# Designing a Minibinder for a Phosphopantetheinyl Transferase

The target is a 4'-phosphopantetheinyl transferase domain-containing protein from Prevotellaceae. Its site spans helices, strands and loops, mixing charged side chains with nonpolar and aromatic ones.

Target sequence: MALLKIEKLGSGVLLGLWEIEQEAEDLRPLVPESIWKKVLADCKSESRRKETLAVYALLHAMTGNRGLVISHEPSGRPVVEGWHISVSHTCGYAAVILSERYNVAVDVEYMSGRVDRIAERFIRRDECAPDTIGRLIVWCAKETLYKLYYEDELQYFDMRLVEQPVLETTMTAEGEVRRGVMENVLRKIAVGFCYRVTPAYVLTWAVGR

Starting binder, 74 residues: MEELKKKYLKFMNEEERKIFDSAMESEGDLLLKLIEAVRNGVNPLDFVSRHADISDDLFKLFRILRRSYDAIRQ

In silico complex, binder last:
């Protein structure tokens, strides 16, 4: 069972994913004391603390630099000196994507049918999401695209799944990367994204220019 | 409630402020739940799926408030 996975995606892009099974106190040794104190001050719930500590542990392991601290722009975009970064966490999973050169975004969503209750809120009439898993991929991809283009303040209908290539909703083989295309309607550009489907989650990421 | 509005006004444009005021008047209780959810880092999909009948305005506020991460966390 892989609790922590760090991948090099090419072109200097790093992707980290952690299934968090530890309590916050168990994660304390993985971060500097200054970060531990900051997280305890900033985060009130155990769940929030675990996820935030895991993000820092991933960041430090991925870069080899325990001095890095995460701050945020008013938009909510995370900022780390020397790195483009995106962070996502869901129900015991934490994901971090890094690049020294390219803007990046990541989103992870745990597997469930909850997306079906709100499909009409984020899937346009001119989009085709084939099933529950397809709808979850679209949700995750739109969250990813939103973060890739924070300045555009994208709403869900400002993003449109391009019909080709068709999304594959079967389980992704280990190491396999699947690709989709989503239009940023405001900029009138097609944006490629990558995704994986596992029994536990959907993971999406994108690399900008 | 006025303290919450004051805290977030500097992160909202005029249109966003109008949406906030309208939601506070018509759906104040749910808006407070939304603000608390964002402050605690609740997964957006989890929140909206539990409140699938929320208005379009309140759904837009979730994304807006999340953008103002540091202001909402306090």
């Amino acid at each position: 069972m892989a609790l922590l996975k760090i991948e090099k995606l090419g072109s200097g892009v790093l992707l980290g994913l952690w299934e968090i099974e530890q309590e916050a106190e168990d994660l304390r040794p993985l971060v500097p004391e200054s970060i531990w104190k900051k997280v305890l001050a900033d985060c009130k719930s155990e769940s929030r603390r675990k996820e935030t500590l895991a993000v820092y542990a991933l960041l430090h392991a991925m870069t080899g630099n325990r001095g890095l601290v995460i701050s945020h722009e008013p938009s909510g975009r995370p900022v780390v000196e020397g790195w483009h970064i995106s962070v996502s966490h869901t129900c015991g999973y934490a994901a971090v994507i890094l690049s020294e050169r390219y803007n990046v975004a990541v989103d992870v969503e745990y597997m469930s049918g909850r997306v079906d209750r709100i499909a009409e809120r984020f899937i346009r009439r001119d989009e085709c999401a084939p099933d529950t898993i397809g709808r979850l991929i679209v949700w995750c991809a739109k969250e990813t695209l939103y973060k890739l283009y924070y300045e555009d303040e994208l709403q869900y209908f400002d993003m449109r799944l391009v019909e080709q290539p068709v999304l594959e909703t079967t389980m992704t083989a280990e190491g396999e990367v699947r690709r989709g295309v989503m239009e940023n309607v405001l900029r009138k550009i097609a944006v490629g994204f990558c995704y994986r489907v596992t029994p536990a989650y959907v993971l999406t990421w994108a690399v900008g220019r | 409630m006025e303290e919450l509005k004051k805290k977030y006004l500097k992160f909202m444009n005029e249109e966003e402020r109008k949406i906030f005021d309208s939601a506070m008047e018509s759906e104040g209780d749910l808006l407070l739940k939304l603000i608390e959810a964002v402050r605690n880092g609740v997964n957006p999909l989890d929140f909206v799926s539990r409140h699938a009948d929320i208005s379009d305005d309140l759904f837009k506020l979730f994304r807006i408030l999340r953008r103002s991460y540091d202001a909402i966390r306090q």

All structures and effects on binding described here are computed rather than measured. Each design alters the best so far, called the working design, and is compared with it. Target residues are labelled as such; all others belong to the binder.

## 1. Asn40Asp

Asn40, in helix 3, only grazes target Arg48. Changing it to aspartate gives a predicted affinity gain, and this becomes the working design.

The Asp40 backbone hydrogen-bonds to target Ser45, and the Val38 backbone to target Arg48. A negative charge may suit this basic neighborhood, although no new salt bridge appears.

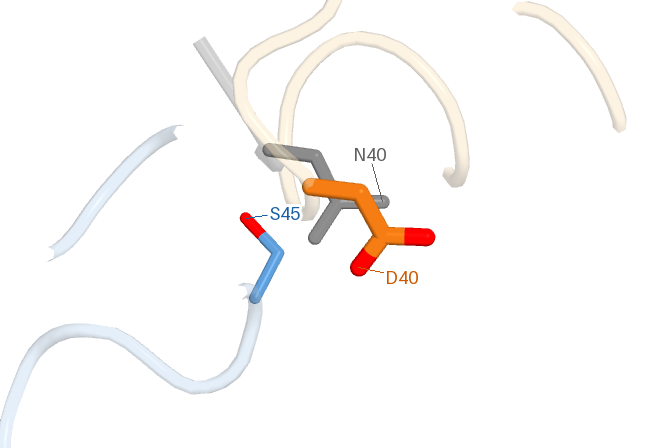
Asn40Asp beside target Ser45, with the old side chain gray, the new one orange and the target blue. Dashes in these pictures mark polar contacts in a single prediction; a bond that most other predictions lack is treated as absent in the text.

## 2. Asn43Lys, Leu45Met, Val48Phe

Loop residue Asn43 hydrogen-bonds to target Thr90 and Glu109. In helix 4, Leu45 lies against target Glu109, Arg114, Val115, Ile118 and Trp139, and Val48 against target Ile118. The variant shows poorer predicted binding and is dropped.

Lys43 forms salt bridges with target Asp107 and Glu109, Met45 keeps most of leucine's contacts, and Phe48 reaches target Trp139. These favorable-looking contacts do not explain the loss, though Asp40 gives up its hydrogen bond.

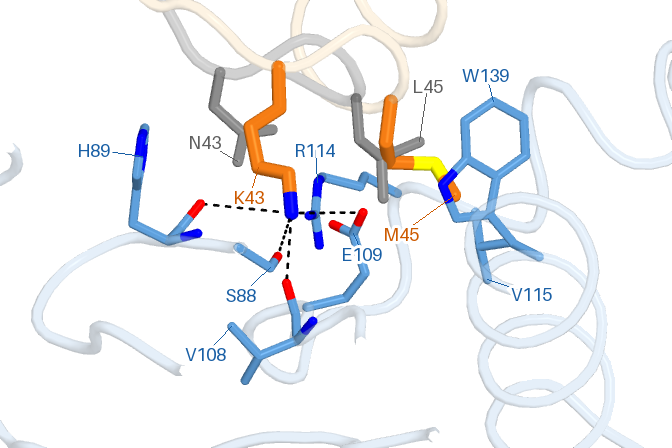
Leu45Met and Asn43Lys with target Ser88, Glu109, Arg114 and Trp139.

## 3. Ile35Val, Arg67Lys, Gln74Asn

Ile35, in helix 3, makes no lasting target contact. Arg67, in helix 5, touches target Tyr146 and bonds backbone to backbone with target Gly76, while terminal Gln74 hydrogen-bonds to the backbone of target His72. This form is predicted to perform worse than the working design.

Val35 remains uninvolved, and Lys67 and Asn74 only brush the target. Either shortening could be responsible.

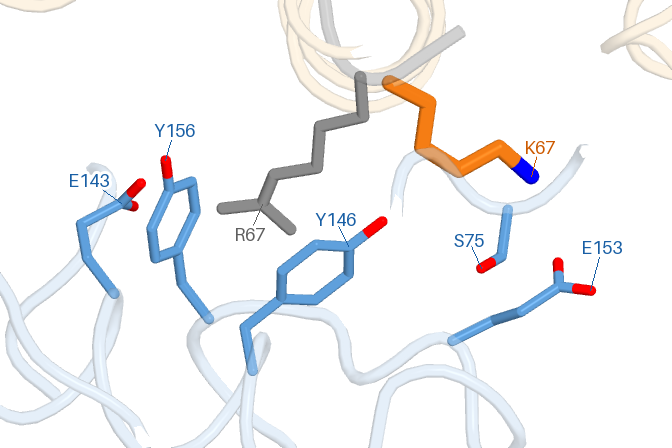
Arg67Lys with target Ser75, Tyr146 and Glu153.

## 4. Phe11Tyr, Arg50Ala, Gln74Phe

Loop residue Phe11 rests on target Pro74, Arg50 in helix 4 has no stable partner, and Gln74 bonds to target His72. The computed result is parity with the working design, which stays.

Tyr11 loses its contact, Ala50 skims target Arg117, and the Phe74 backbone bonds to target Arg48. Gains and losses may cancel.

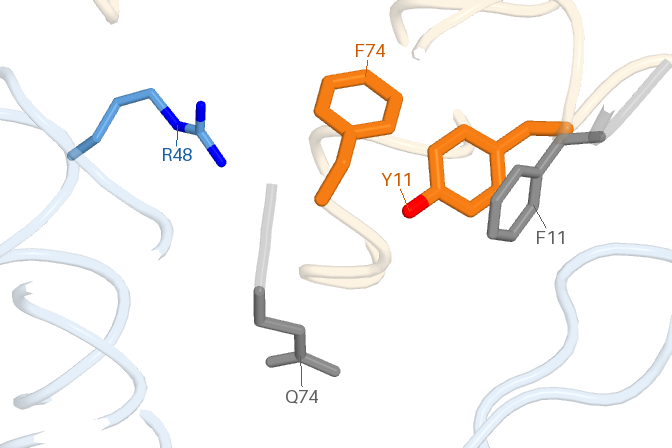
Gln74Phe and Phe11Tyr with target Arg48, the old binder overlaid on the new pose.

## 5. Ser55Gln, Asp70Tyr, Ala71Lys

Loop residue Ser55 grazes target Arg121. In helix 5, Asp70 meets target His72 and Ala71 meets target Pro74. The modelled variant engages the target less strongly than the working design does.

The Gln55 backbone bonds to target Arg121, Tyr70 spreads over target His72, Pro74 and Gly76, and Lys71 stays on the proline. Hydrogen bonds from Val38 and Asp40 are lost or redirected, so the added bulk may shift the binder.

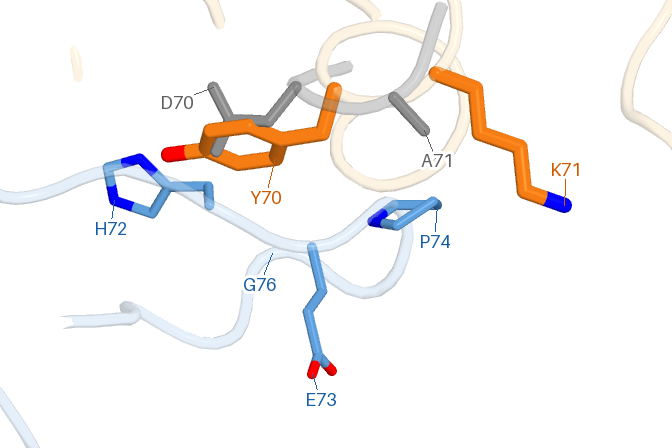
Asp70Tyr and Ala71Lys with target His72, Pro74 and Gly76, the old binder overlaid on the new pose.

## 6. Ala52Val, Asp56Glu, Asp70Asn

Loop residue Ala52 touches target Arg117 and bonds through its backbone to target Arg121, which also pairs with Asp56 of helix 5. Asp70 lies against target His72. Together, the changes appear to disfavor predicted binding.

Val52 and Glu56 preserve their contacts, while Asn70 moves to target Gly76. The Val38 and Asp40 backbone bonds disappear, suggesting that even modest substitutions can disturb distant contacts.

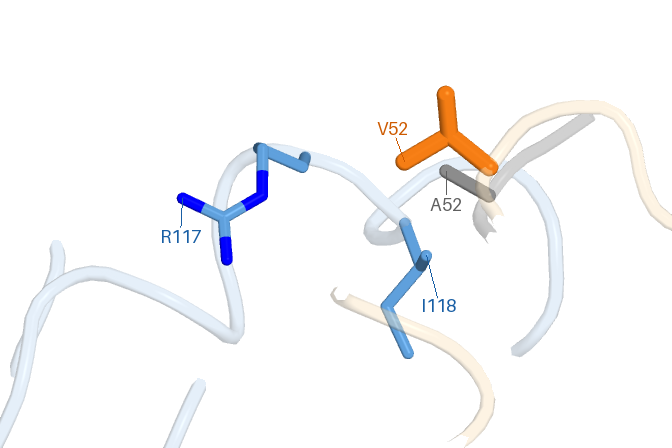
Ala52Val with target Arg117 and Ile118.

## 7. Ala71Ile, Arg73Tyr, Gln74His

At the binder's C-terminal end, Ala71 touches target Pro74, Arg73 sits near the like charge of target Arg48, and Gln74 bonds to target His72. Predicted affinity is about level, and the working design stays.

Ile71, Tyr73 and His74 lie against target Pro74, Asp42 and His72, respectively. Relief of charge repulsion may offset the loss of glutamine's hydrogen bond.

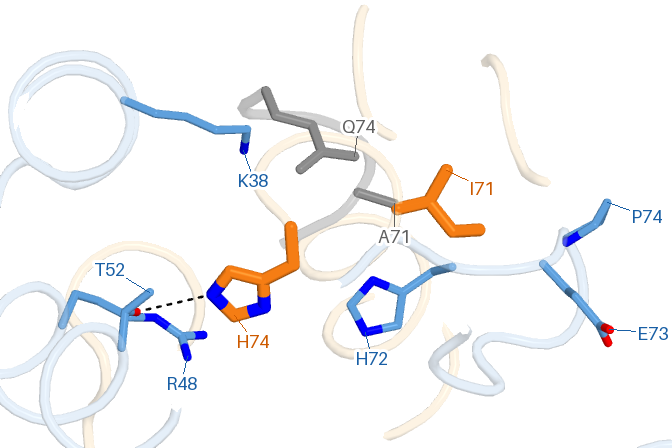
Gln74His and Ala71Ile with target Arg48, His72 and Pro74, the old binder overlaid on the new pose.

## 8. Asn43Pro, Arg50Glu, Ala71Leu

Asn43 bonds to target Thr90 and Glu109, Arg50 has no regular partner, and Ala71 touches target Pro74. The variant shows better predicted binding, and all three changes carry forward.

Pro43 rests on target Thr90, and Leu71 spans target His72 and Pro74. Proline may stiffen the loop before helix 4, while leucine covers more surface. Glu50 makes no lasting contact but may complement the target's arginines at a distance. Their contributions cannot be separated.

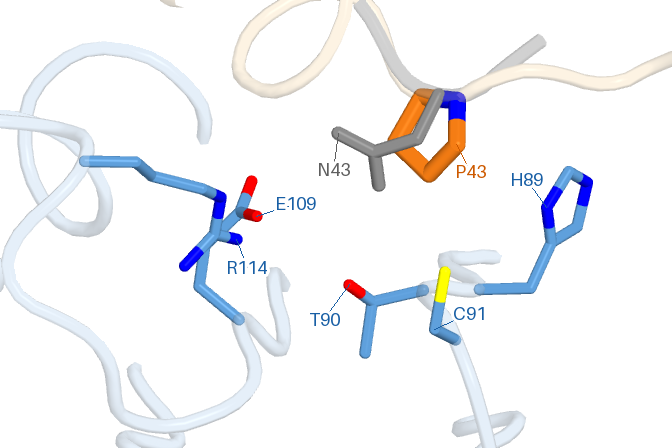
Asn43Pro with target His89, Thr90 and Glu109.

## 9. Ser49Tyr

Ser49, in helix 4, sits against target Arg114, with its backbone bonded to target Arg117. The tyrosine form is predicted to perform far worse than the working design.

Tyr49 touches target Arg114 and Val115 and bonds to the latter's backbone. However, the bond to target Arg117 vanishes, as does that from Ala52 to target Arg121. The ring probably keeps this stretch of backbone from approaching closely.

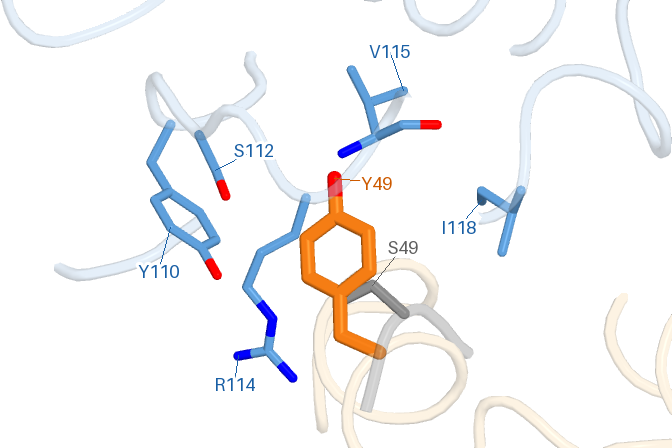
Ser49Tyr with target Arg114, Val115 and Ile118.

## 10. Gln74Asn

Gln74 contacts target Ser71 and His72, hydrogen-bonding to the histidine's backbone. For asparagine, the computed result is a large loss relative to the working design.

Asn74 merely grazes target Asp42, Leu71 leaves target His72, and Val38 loses its bond to target Arg48. In this background, an amide one carbon shorter seems unable to hold the terminus in place.

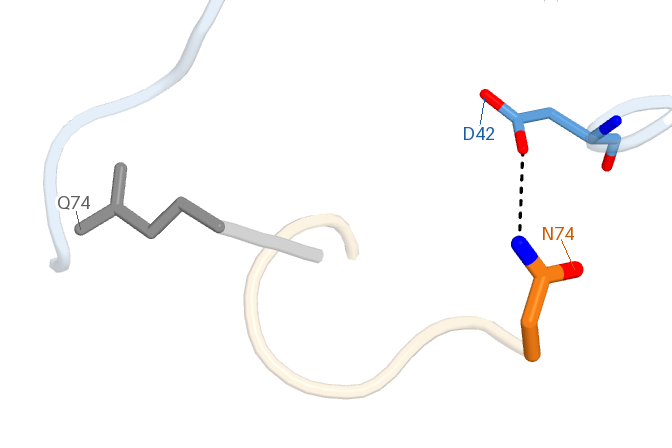
Gln74Asn with target Asp42, the old binder overlaid on the new pose.

## 11. Ser49Glu

Ser49 lies against target Arg114 and makes a backbone bond to target Arg117. With glutamate here, the modelled binder engages the target less strongly than the working design does.

Glu49 touches target Arg114 without forming a salt bridge, and the backbone bonds from positions 49 and 52 are lost, as with tyrosine. Small size appears to matter more here than complementary charge.

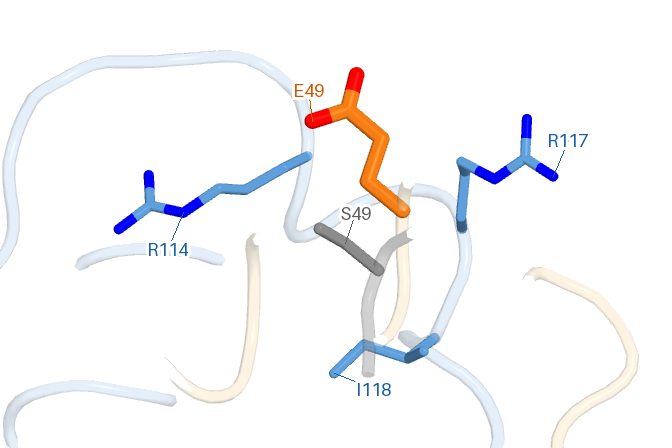
Ser49Glu with target Arg114, Arg117 and Ile118.

## 12. Leu45Asn, Phe59Val, Asp70His

Leu45 nestles among target Arg114, Val115, Ile118 and Trp139. Phe59, in helix 5, lies against target Arg121 and Tyr156, and Asp70 against target His72. Taken together, the changes strongly disfavor predicted binding.

The binder cannot be placed reliably, so its new contacts are unknown. Removing two substantial hydrophobic side chains is a plausible cause, though no change is isolated.

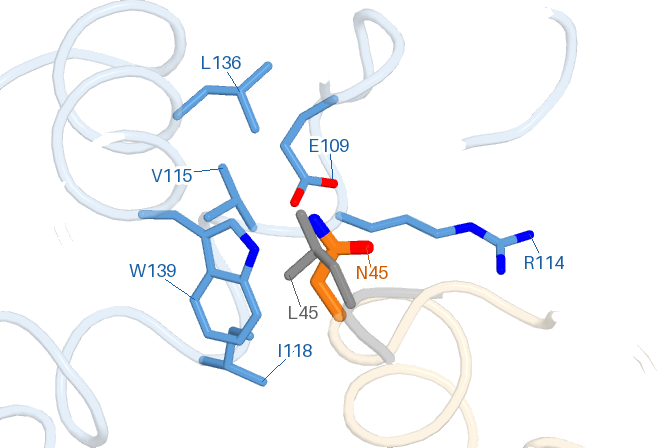
Leu45Asn with target Val115, Ile118 and Trp139.

## 13. Ser55Thr, Asp70Lys, Arg73Val

Ser55 skims target Arg121, and Asp70 touches target His72. Arg73, near target Arg48, bonds through its backbone to target Lys38. Predicted affinity is essentially unchanged, so the working design stays.

Thr55 and Lys70 behave like their predecessors, and Val73 keeps the backbone bond while touching target Asp42. The tolerated reversal suggests that position 70 need not be acidic.

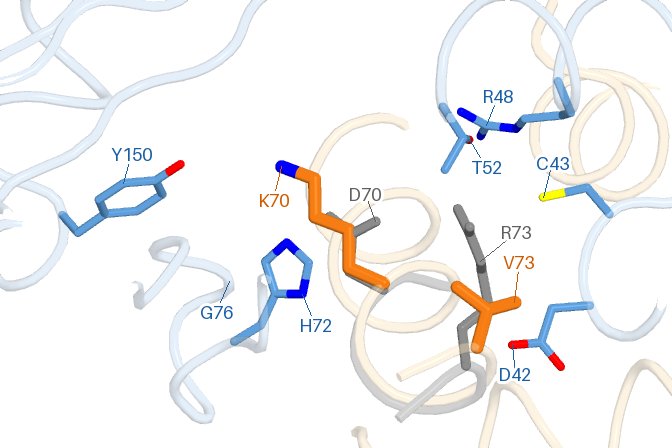
Arg73Val and Asp70Lys with target Asp42, Arg48 and His72.

## 14. Arg67Val

Arg67 now lies along target loop residues Ser75 and Gly76. The valine variant shows much poorer predicted binding.

Val67 touches target Tyr146 instead. Despite gains elsewhere, Arg63 loses its salt bridge with target Glu143, and Asp70 leaves target His72. A short, branched side chain probably cannot reach the loop and may weaken helix 5. A need for reach also fits the faint contacts of Lys67 earlier.

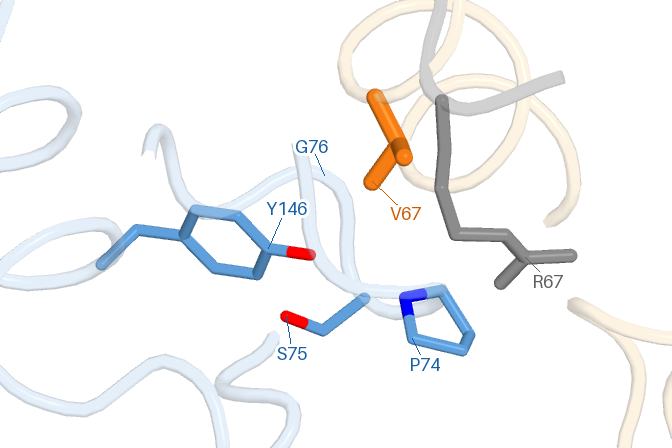
Arg67Val with target Ser75, Gly76 and Tyr146.

## 15. Asp40His, Asp46Glu, Ala52Leu

Asp40 contacts target Ser45, and Ala52 contacts target Arg117 and Arg121. Asp46, in helix 4, hydrogen-bonds to target Tyr110 and forms a salt bridge with target Arg114. This form is expected to perform worse than the working design.

His40 keeps its contacts, but Glu46 only brushes its partners, and Leu52 loses the backbone bond to target Arg121. Glutamate preserves the charge, so its extra length may spoil the geometry, though the other changes could contribute.

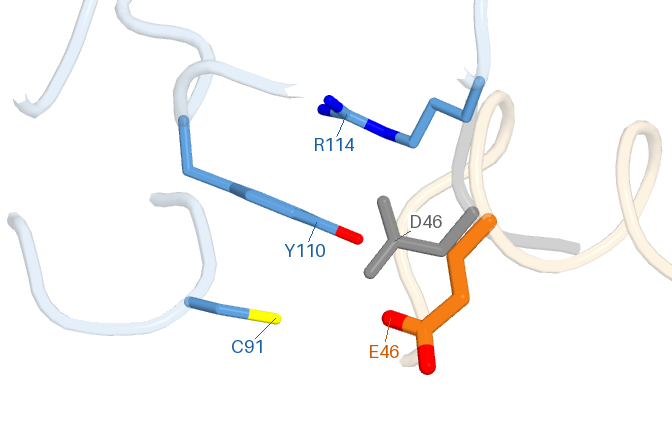
Asp46Glu with target Cys91, Tyr110 and Arg114.

## 16. Arg39Asp, Val48Leu, Gln74Asn

Arg39, in helix 3, grazes target Arg48. Val48 touches target Ile118, and Gln74 contacts target Ser71 and His72. The computed result is a gain over the working design, and all three changes are kept.

Asp39 has no lasting contact but may relieve repulsion from target Arg48, and Leu48 may fit more snugly against target Ile118. Asn74, very costly alone, now holds the hydrogen bond to the backbone of target His72. Its effect seems to depend on the accompanying changes.

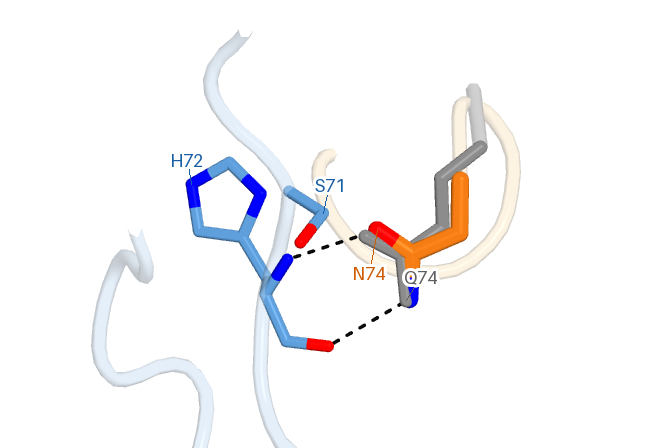
Gln74Asn with target Ser71 and His72.

## 17. Pro44Asn

Pro44, at the start of helix 4, lightly touches target Trp139. The modelled variant engages the target about as strongly as the working design, which is retained.

Asn44 has no stable partner. Phe62 gains contact with target Tyr156, while Arg66 loses its salt bridge with target Glu143. Position 44 seems peripheral.

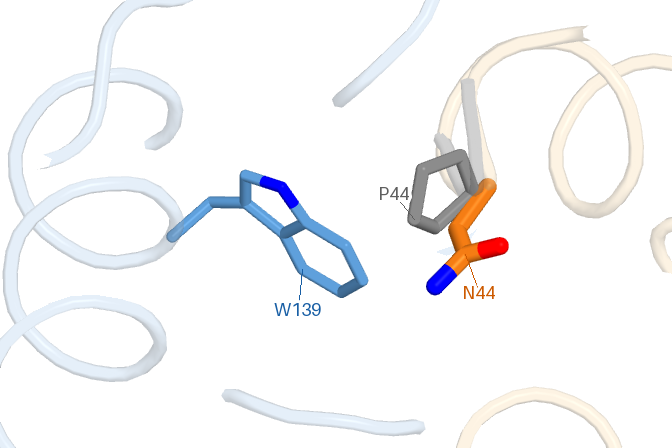
Pro44Asn with target Trp139.

## What the predictions favor

The best binder is design 16, with far better predicted binding than the start and a confidently modelled interface. It carries Arg39Asp, Asn40Asp, Asn43Pro, Val48Leu, Arg50Glu, Ala71Leu and Gln74Asn.

Final sequence: MEELKKKYLKFMNEEERKIFDSAMESEGDLLLKLIEAVDDGVPPLDFLSEHADISDDLFKLFRILRRSYDLIRN

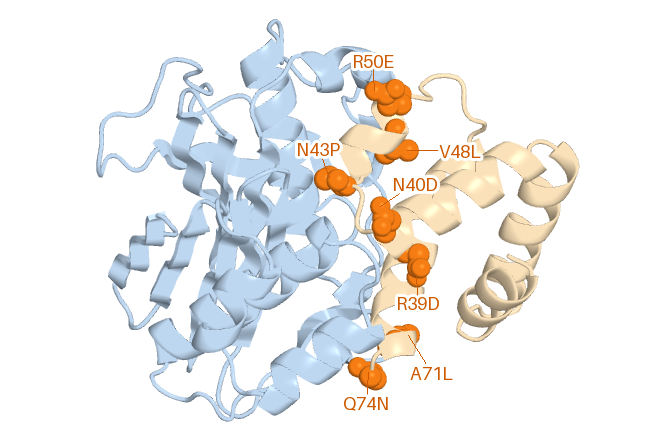
The final complex, with the target pale blue, the binder pale orange and side chains that differ from the start as orange spheres.

The predictions favor a hydrophobic center: Leu45 against target Val115, Ile118 and Trp139, an aliphatic residue at 48, and Phe59 against target Arg121 and Tyr156. Around it, Asp46 and Asp56 pair with target Arg114 and Arg121, while small residues at 49 and 52 appear to let the backbone bond to target arginines. Aspartate is favored at 40. Acidic residues at 39 and 50 and proline at 43 have support only in combinations.

Along helix 5, the predictions favor Arg63 near target Glu143, the long Arg67 against target Ser75, and Leu71 over target His72 and Pro74. An amide at 74 suits the site when it reaches the backbone of target His72. Positions 44, 55, 70 and 73 tolerate some substitution.

The predictions argue against enlarging Ser49, shortening Arg67, removing the hydrophobic anchors together or shortening Gln74 alone. Added contacts and conservative substitutions both need judging by their effect on the rest of the modelled interface.